Engineer: The target is a RelE/ParE family toxin from a type II toxin-antitoxin system of Jiella. Its site spans helices and a strand near the N-terminus.

Target sequence: MKRIVWETKALREFDEALSYLAARNEQAALALEKRISDAIALLARNSIGRPTRSAGVRQKLVLRTSYCVHYRIVGSDLVVLDVRHQRRKDPVEGS

Starting nanobody: QVQLVESGGGLVQAGGSLRLSCAASGRTIDTYVMAWFRQAPGKEREFVAAVRPLGYANYADSVKGRFTISRDNAKNTVFLQMNSLKPEDTAVYYCAAVDFGRYLLDPSNYAYWGQGTQVTVSS

Predicted complex (target, then binder):
Amino acid sequence: MKRIVWETKALREFDEALSYLAARNEQAALALEKRISDAIALLARNSIGRPTRSAGVRQKLVLRTSYCVHYRIVGSDLVVLDVRHQRRKDPVEGS
Amino acid sequence: QVQLVESGGGLVQAGGSLRLSCAASGRTIDTYVMAWFRQAPGKEREFVAAVRPLGYANYADSVKGRFTISRDNAKNTVFLQMNSLKPEDTAVYYCAAVDFGRYLLDPSNYAYWGQGTQVTVSS
């Protein structure tokens, strides 16, 4: 199982997104946090994400959310680069 | 490696207040979710409050409006201000830490725990 490491910008932006959502719907924010947490844990065990146009960068659409995780494997680390809401026509591979 | 040491517990009459502190050492807490849990005799450890790195706080329904969690990253310290205390708040209070990105309500996610501080609220 790889160690999960968040880049500072990714941590800050997702924390802000969770805080924004929680101000409107605390239950929804908790559910999102759980789903993202579970998805990243699964990625740390299995390499099931998909490549992107950026070399070394992989992505995973988190089921039952509109969020996509971008990450990189660096040795024994899974480095979270971005967790962002899919709110437009960006090409996102996943189910 | 993070060590957590709680202080500020004690005996207080119902309606009173206490302020708990949790001093962290070994690493800075700036990227951790910090939390308080409590355990009354014969009961499972239960969530009380948590604060994410940027300061958003979550509370158990039973303490909302009475308890306030806060963090001071510069001092590597977390606080729990407990007001309007009730006998049912009697428990050992534990400070805990988990890396950001884990579900904050589940105690099994927390990697670091203090040894606890007793809070006793008399009627």
């Amino acid at each position: 199982m790889k160690r999960i490491v968040w880049e500072t910008k990714a941590l800050r932006e997702f924390d802000e997104a969770l805080s924004y959502l929680a101000a409107r719907n605390e239950q929804a924010a908790l559910a999102l946090e759980k789903r993202i947490s579970d998805a990243i844990a699964l990625l740390a065990r299995n390499s099931i994400g998909r490549p992107t146009r950026s070399a070394g960068v992989r992505q995973k659409l988190v089921l039952r959310t509109s969020y996509c995780v971008h990450y990189r494997i660096v040795g024994s680390d899974l480095v979270v680069l971005d967790v962002r809401h899919q709110r437009r026509k960006d090409p996102v591979e996943g189910s | 490696q993070v060590q957590l040491v709680e202080s500020g517990g004690g005996l207080v009459q119902a309606g009173g207040s206490l302020r708990l502190s949790c001093a962290a050492s070994g690493r800075t807490i700036d990227t951790y979710v910090m939390a308080w849990f409590r355990q009354a005799p014969g009961k499972e450890r239960e969530f009380v409050a948590a604060v994410r790195p940027l300061g958003y706080a979550n509370y158990a329904d039973s303490v909302k409006g009475r308890f306030t969690i806060s963090r001071d990253n510069a001092k590597n310290t977390v606080f729990l201000q407990m007001n309007s205390l009730k006998p049912e708040d009697t428990a050992v209070y534990y400070c805990a830490a988990v890396d950001f990105g884990r579900y904050l309500l589940d105690p099994s996610n927390y990697a670091y725990w203090g040894q606890g501080t007793q809070v006793t609220v008399s009627s």

Analyst: The structures and binding outcomes here are all computational predictions, not measurements. Numbering runs sequentially along each chain, and mutations are always in the binder. Each round is compared with the reference, the best design so far.

Engineer: What does Tyr56Leu do? This CDR2 tyrosine rests against target Ser19 and Ala22.

Analyst: Predicted affinity falls. Leucine keeps those contacts and adds target Leu18, but binder Arg52, Leu54 and Leu104 lose packing, which may outweigh the gain.

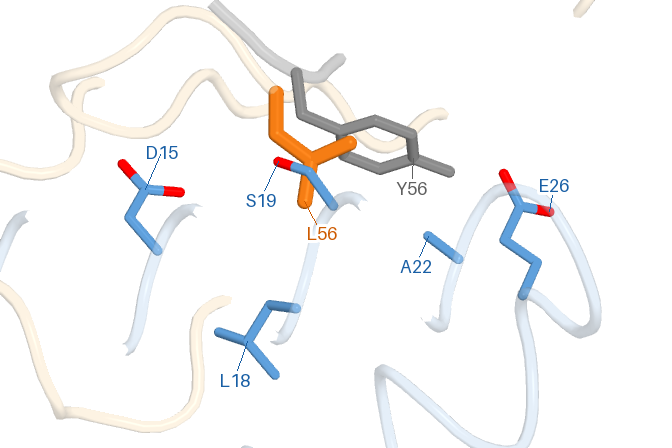
Tyr56Leu near target Leu18, Ser19 and Ala22, with the old side chain gray, the new one orange and target residues blue. In every panel, a dashed line is a polar contact in that particular model; the description keeps to bonds found in a majority of the models.

Engineer: And Tyr103Glu in CDR3, where the ring lies against target Leu30 and Lys34?

Analyst: It is predicted to weaken binding greatly, and no reliable complex emerges. Glutamate probably sacrifices ring packing while bringing negative charge near target Glu33.

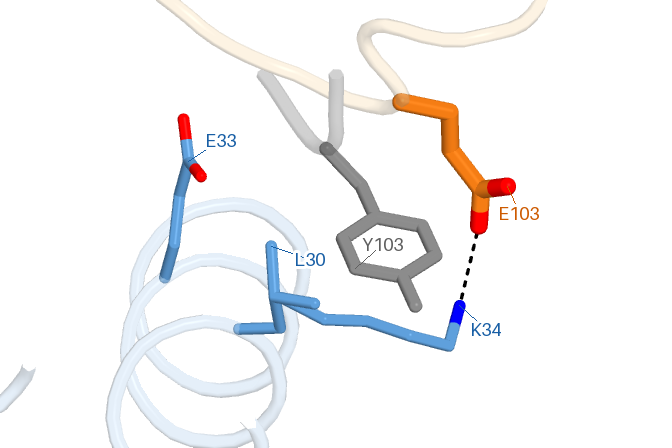
Tyr103Glu with target Leu30, Glu33 and Lys34.

Engineer: What about Tyr56Arg, replacing the ring on target Ser19 and Ala22?

Analyst: Predicted affinity rises, making this the reference. Arginine forms a salt bridge with target Asp15 and lies along Leu18 and Ser19. It offers a complementary charge that leucine lacks, which likely offsets packing lost by binder Thr31 and Arg52.

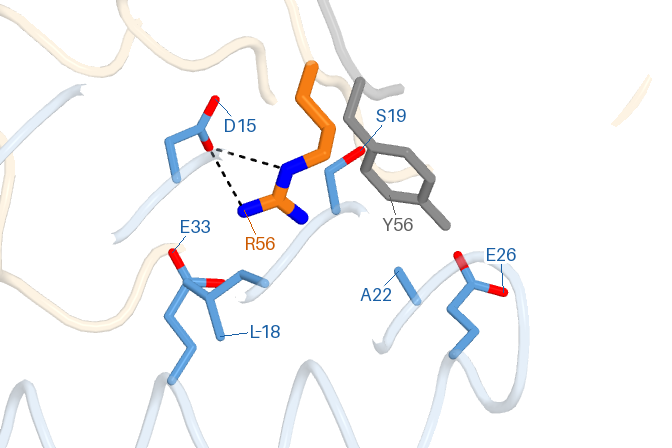
Tyr56Arg with target Asp15, Leu18, Ser19 and Ala22.

Engineer: How does Phe100Tyr + Gly101His fare? In CDR3, Phe100 touches target Trp6, Leu11 and Phe14. Backbone hydrogen bonds link it to Trp6, and Gly101 to target Ser37.

Analyst: Predicted affinity is much lower. Both hydrogen bonds disappear, with tyrosine shifting to target Ile4 and histidine taking over Trp6 and Leu11. Added bulk may displace the loop, but neither mutation can be blamed alone.

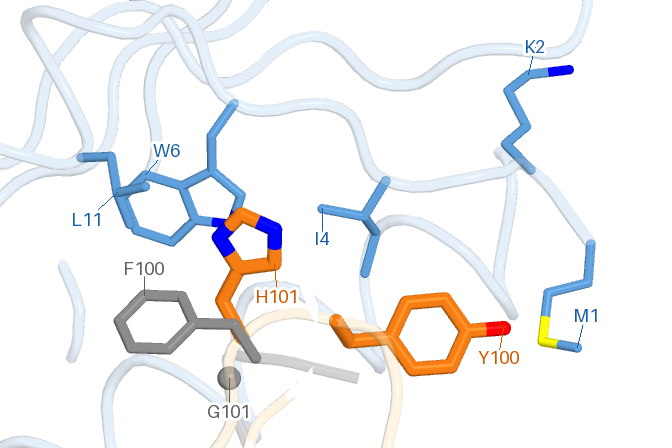
Phe100Tyr + Gly101His near target Ile4, Trp6 and Leu11, with the old binder laid onto the new pose.

Engineer: And Val33Thr + Tyr103Trp? Val33 in CDR1 has no consistent target contact, while Tyr103 now touches target Lys34.

Analyst: The pair is predicted to boost binding, and both carry forward. Tryptophan covers target Leu30, Glu33, Lys34 and Ser37, while Thr33 still lacks a steady partner. New salt bridges join binder Arg56 to target Glu33 and binder Asp99 to target Arg3. The broader ring plausibly helps, though this round cannot separate the mutations.

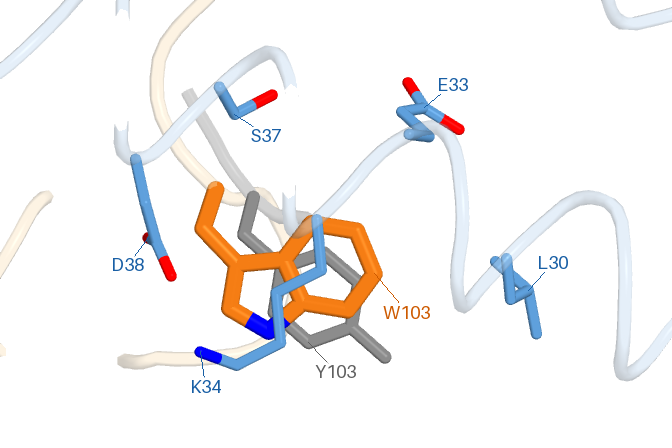
Tyr103Trp with target Leu30, Glu33, Lys34 and Ser37.

Engineer: What happens with Phe100Leu, at the ring contacting target Trp6, Leu11 and Phe14?

Analyst: Predicted affinity falls. Leucine retains those contacts and the backbone bond, but binder Asp99 loses its salt bridge and Gly101 its bond to target Ser37. Phenylalanine may hold the surrounding loop in place better.

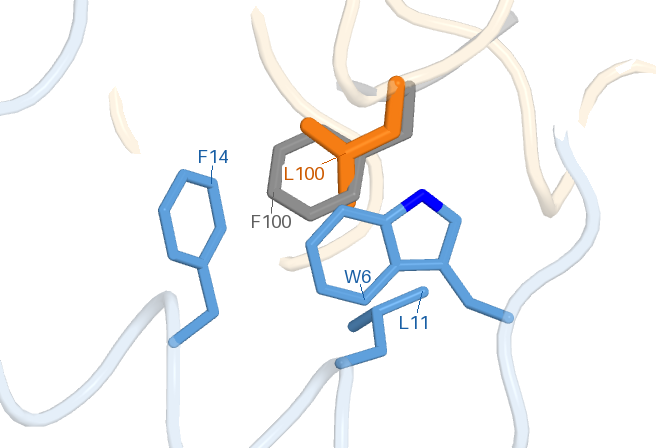
Phe100Leu with target Trp6, Leu11 and Phe14.

Engineer: What about Arg56Met + Arg102Gly? Arg56 pairs with target Asp15 and Glu33. Arg102, in CDR3, touches target Ile4 and hydrogen-bonds to the Lys2 backbone.

Analyst: Together they are predicted to diminish binding sharply, leaving the binder's placement uncertain. Methionine cannot form salt bridges, and glycine removes a side chain and adds flexibility. Either could matter.

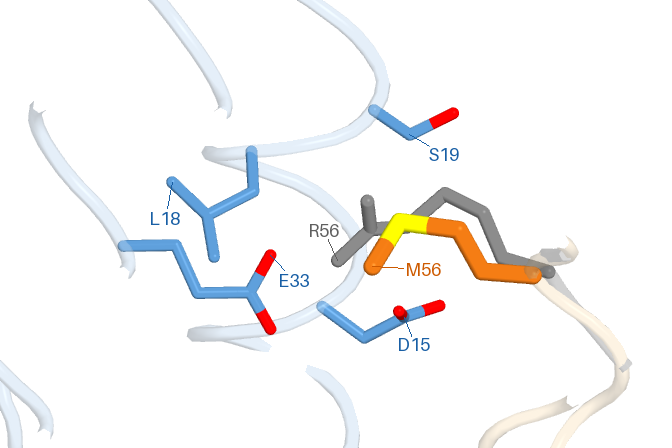
Arg56Met near target Asp15 and Glu33, with the variant laid onto the earlier design's pose.

Engineer: And Arg52Phe? In the reference, this CDR2 arginine forms a salt bridge with target Glu33.

Analyst: Predicted affinity falls steeply, with no dependable binding arrangement. This acidic patch probably needs a positive partner, which phenylalanine cannot supply.

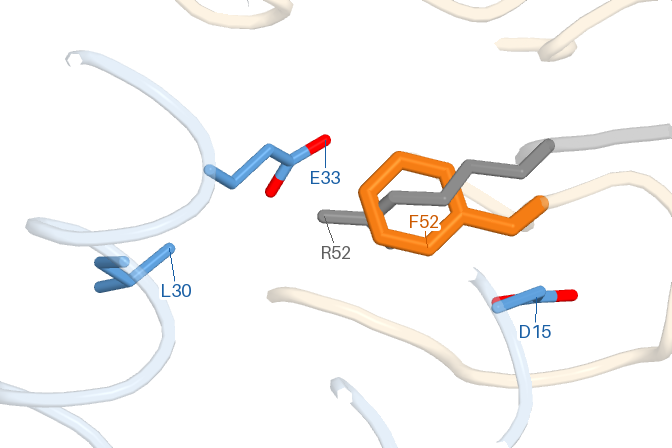
Arg52Phe with target Asp15, Leu30 and Glu33.

Engineer: How about Trp103Asp, replacing the ring across target Leu30, Glu33, Lys34 and Ser37?

Analyst: Predicted affinity is far lower. Aspartate only grazes Lys34, and binder Lys64 and Asp99 lose their salt bridges to target Glu26 and Arg3. As with glutamate, a small acidic group seems unable to replace broad packing.

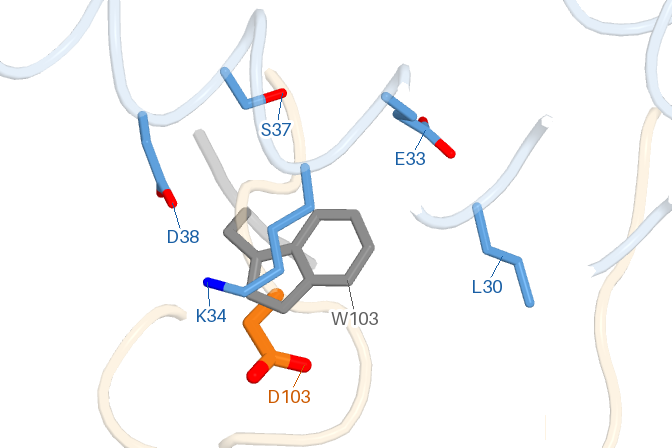
Trp103Asp with target Leu30, Glu33, Lys34 and Ser37.

Engineer: What does Asp99Tyr do? This CDR3 aspartate pairs with target Arg3, touches Ile4 and hydrogen-bonds to its backbone.

Analyst: It is predicted to weaken binding substantially. Tyrosine merely rests against Arg3, and binder Lys64, Arg102 and Trp103 also lose contacts. Aspartate's charge and hydrogen bond likely anchor the loop to the strand.

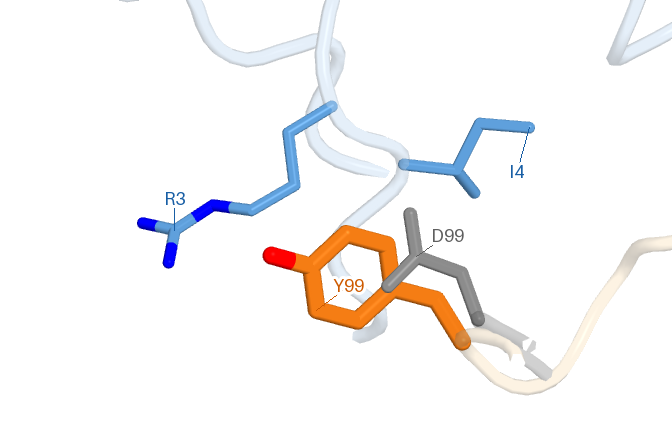
Asp99Tyr with target Arg3 and Ile4.

Engineer: And Asn58Thr in CDR2, where asparagine hydrogen-bonds to target Glu26?

Analyst: Predicted affinity is higher, so this becomes the reference. Threonine gives up that bond and only brushes target Leu30, while binder Tyr32 gains a hydrogen bond to target Arg3. The local contacts do not explain the improvement.

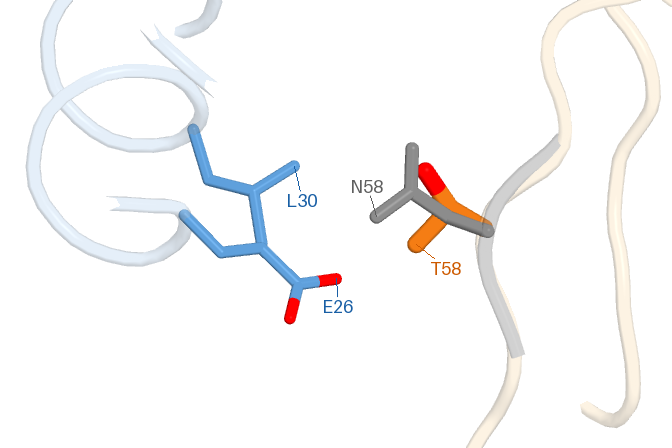
Asn58Thr with target Glu26 and Leu30.

Engineer: What about Arg102Met? The arginine now touches target Met1 and Ile4 and bonds to the Lys2 backbone.

Analyst: Predicted affinity is essentially unchanged, and the reference keeps arginine. Methionine loses the hydrogen bond, as does binder Tyr32 its own, but contacts target Met1, Ile4 and Ala41. Extra nonpolar packing may compensate.

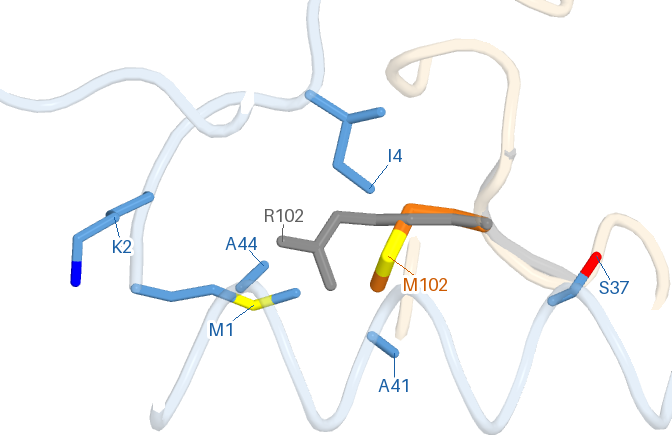
Arg102Met with target Met1, Lys2, Ile4 and Ala41.

Engineer: How does Trp103Tyr fare, with Thr33 retained? Tryptophan currently covers target Leu30, Glu33 and Lys34.

Analyst: Predicted affinity falls sharply. Tyrosine reaches only Lys34, and losses elsewhere include binder Arg56's bridge to target Glu33. This isolates a contribution from tryptophan, probably through its larger surface, while Thr33's remains unknown.

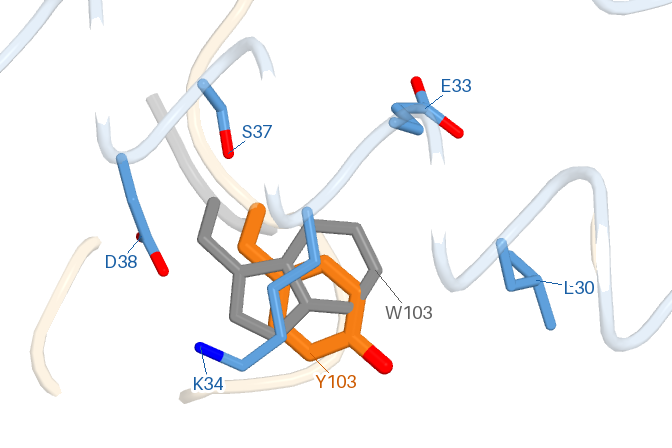
Trp103Tyr with target Leu30, Glu33 and Lys34.

Engineer: And Arg102Lys, at the position contacting target Met1, Lys2 and Ile4?

Analyst: That is predicted to diminish binding. Lysine keeps only Ile4, and binder Asp99 loses its hold on that residue. Since methionine is tolerated, packing appears more important here than charge alone.

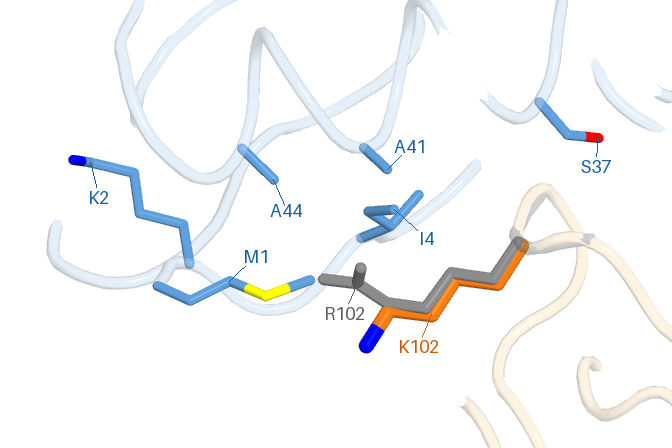
Arg102Lys with target Met1, Lys2 and Ile4.

Engineer: What about Pro53Thr, where the CDR2 proline sits against target Leu11?

Analyst: Predicted affinity is lower. Threonine still touches Leu11, but binder Tyr32 loses its hydrogen bond and Asp99 its packing. Proline's rigidity may help orient the binder, although the contacts do not establish that.

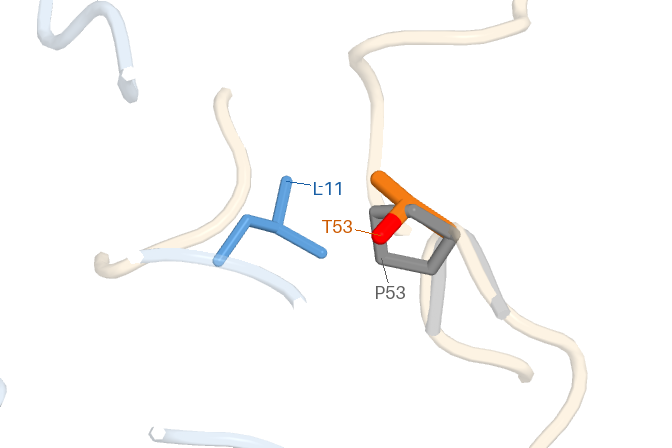
Pro53Thr with target Leu11.

Engineer: What happens with Thr58Arg + Arg102Lys? Thr58 grazes target Leu30, and Arg102 engages target Met1, Lys2 and Ile4.

Analyst: The pair is predicted to weaken binding greatly, and no trustworthy complex appears. Lysine alone costs less, suggesting that Arg58 adds a penalty in this combination, perhaps through crowding.

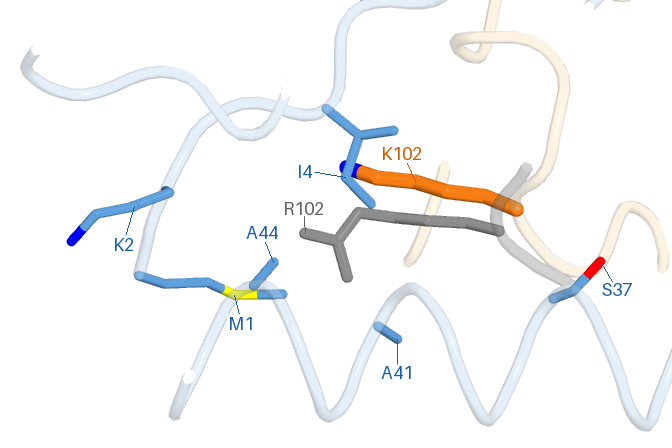
Arg102Lys from this pair, with target Met1, Lys2 and Ile4.

Engineer: And Asp99Lys + Arg102Leu? Both original residues touch target Ile4, with Asp99 also bridging to target Arg3 and Arg102 bonding to target Lys2.

Analyst: Predicted affinity is much lower, and the binder cannot be placed reliably. Lysine may repel Arg3, but leucine's share is unresolved.

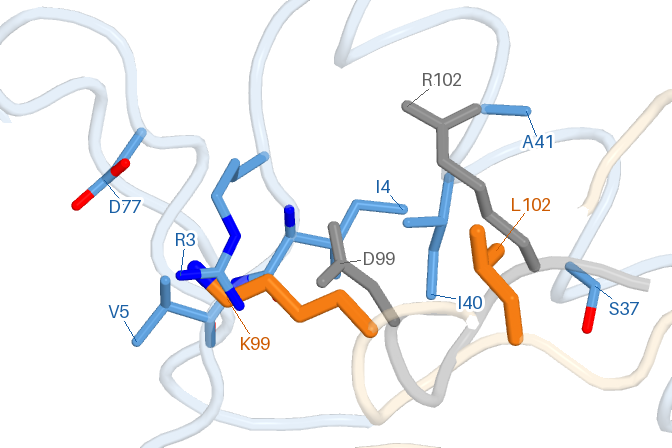
Asp99Lys + Arg102Leu near target Arg3, Ile4 and Ala41, with the variant laid onto the earlier design's pose.

Engineer: Which design is best overall?

Analyst: Val33Thr + Tyr56Arg + Asn58Thr + Tyr103Trp, with a confidently modelled interface and far higher predicted affinity than the start.

Final sequence: QVQLVESGGGLVQAGGSLRLSCAASGRTIDTYTMAWFRQAPGKEREFVAAVRPLGRATYADSVKGRFTISRDNAKNTVFLQMNSLKPEDTAVYYCAAVDFGRWLLDPSNYAYWGQGTQVTVSS

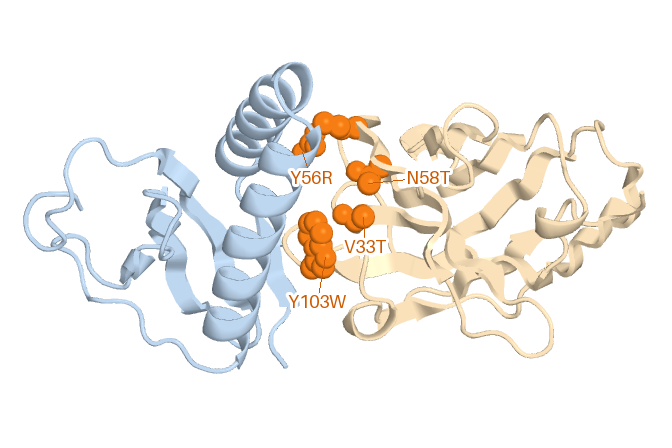
The final complex, with the target pale blue, the binder pale orange and side chains differing from the start as orange spheres.

Engineer: What does this target want from a binder?

Analyst: The predictions favor matched charges: binder Arg52 and Arg56 against the target's acidic Asp15 and Glu33 patch, and binder Asp99 against target Arg3. They also favor aromatic packing, with Phe100 on target Trp6, Leu11 and Phe14, and Trp103 across target Leu30, Glu33 and Lys34.

Elsewhere in the binder, they prefer proline at 53, threonine at 58, and arginine or methionine at 102, both of which reach target Met1. They argue against replacing the salt-bridging residues with uncharged ones, putting smaller or acidic side chains at 103, shrinking Phe100, or enlarging positions 100 and 101 together, where backbone hydrogen bonds link the loop to the target.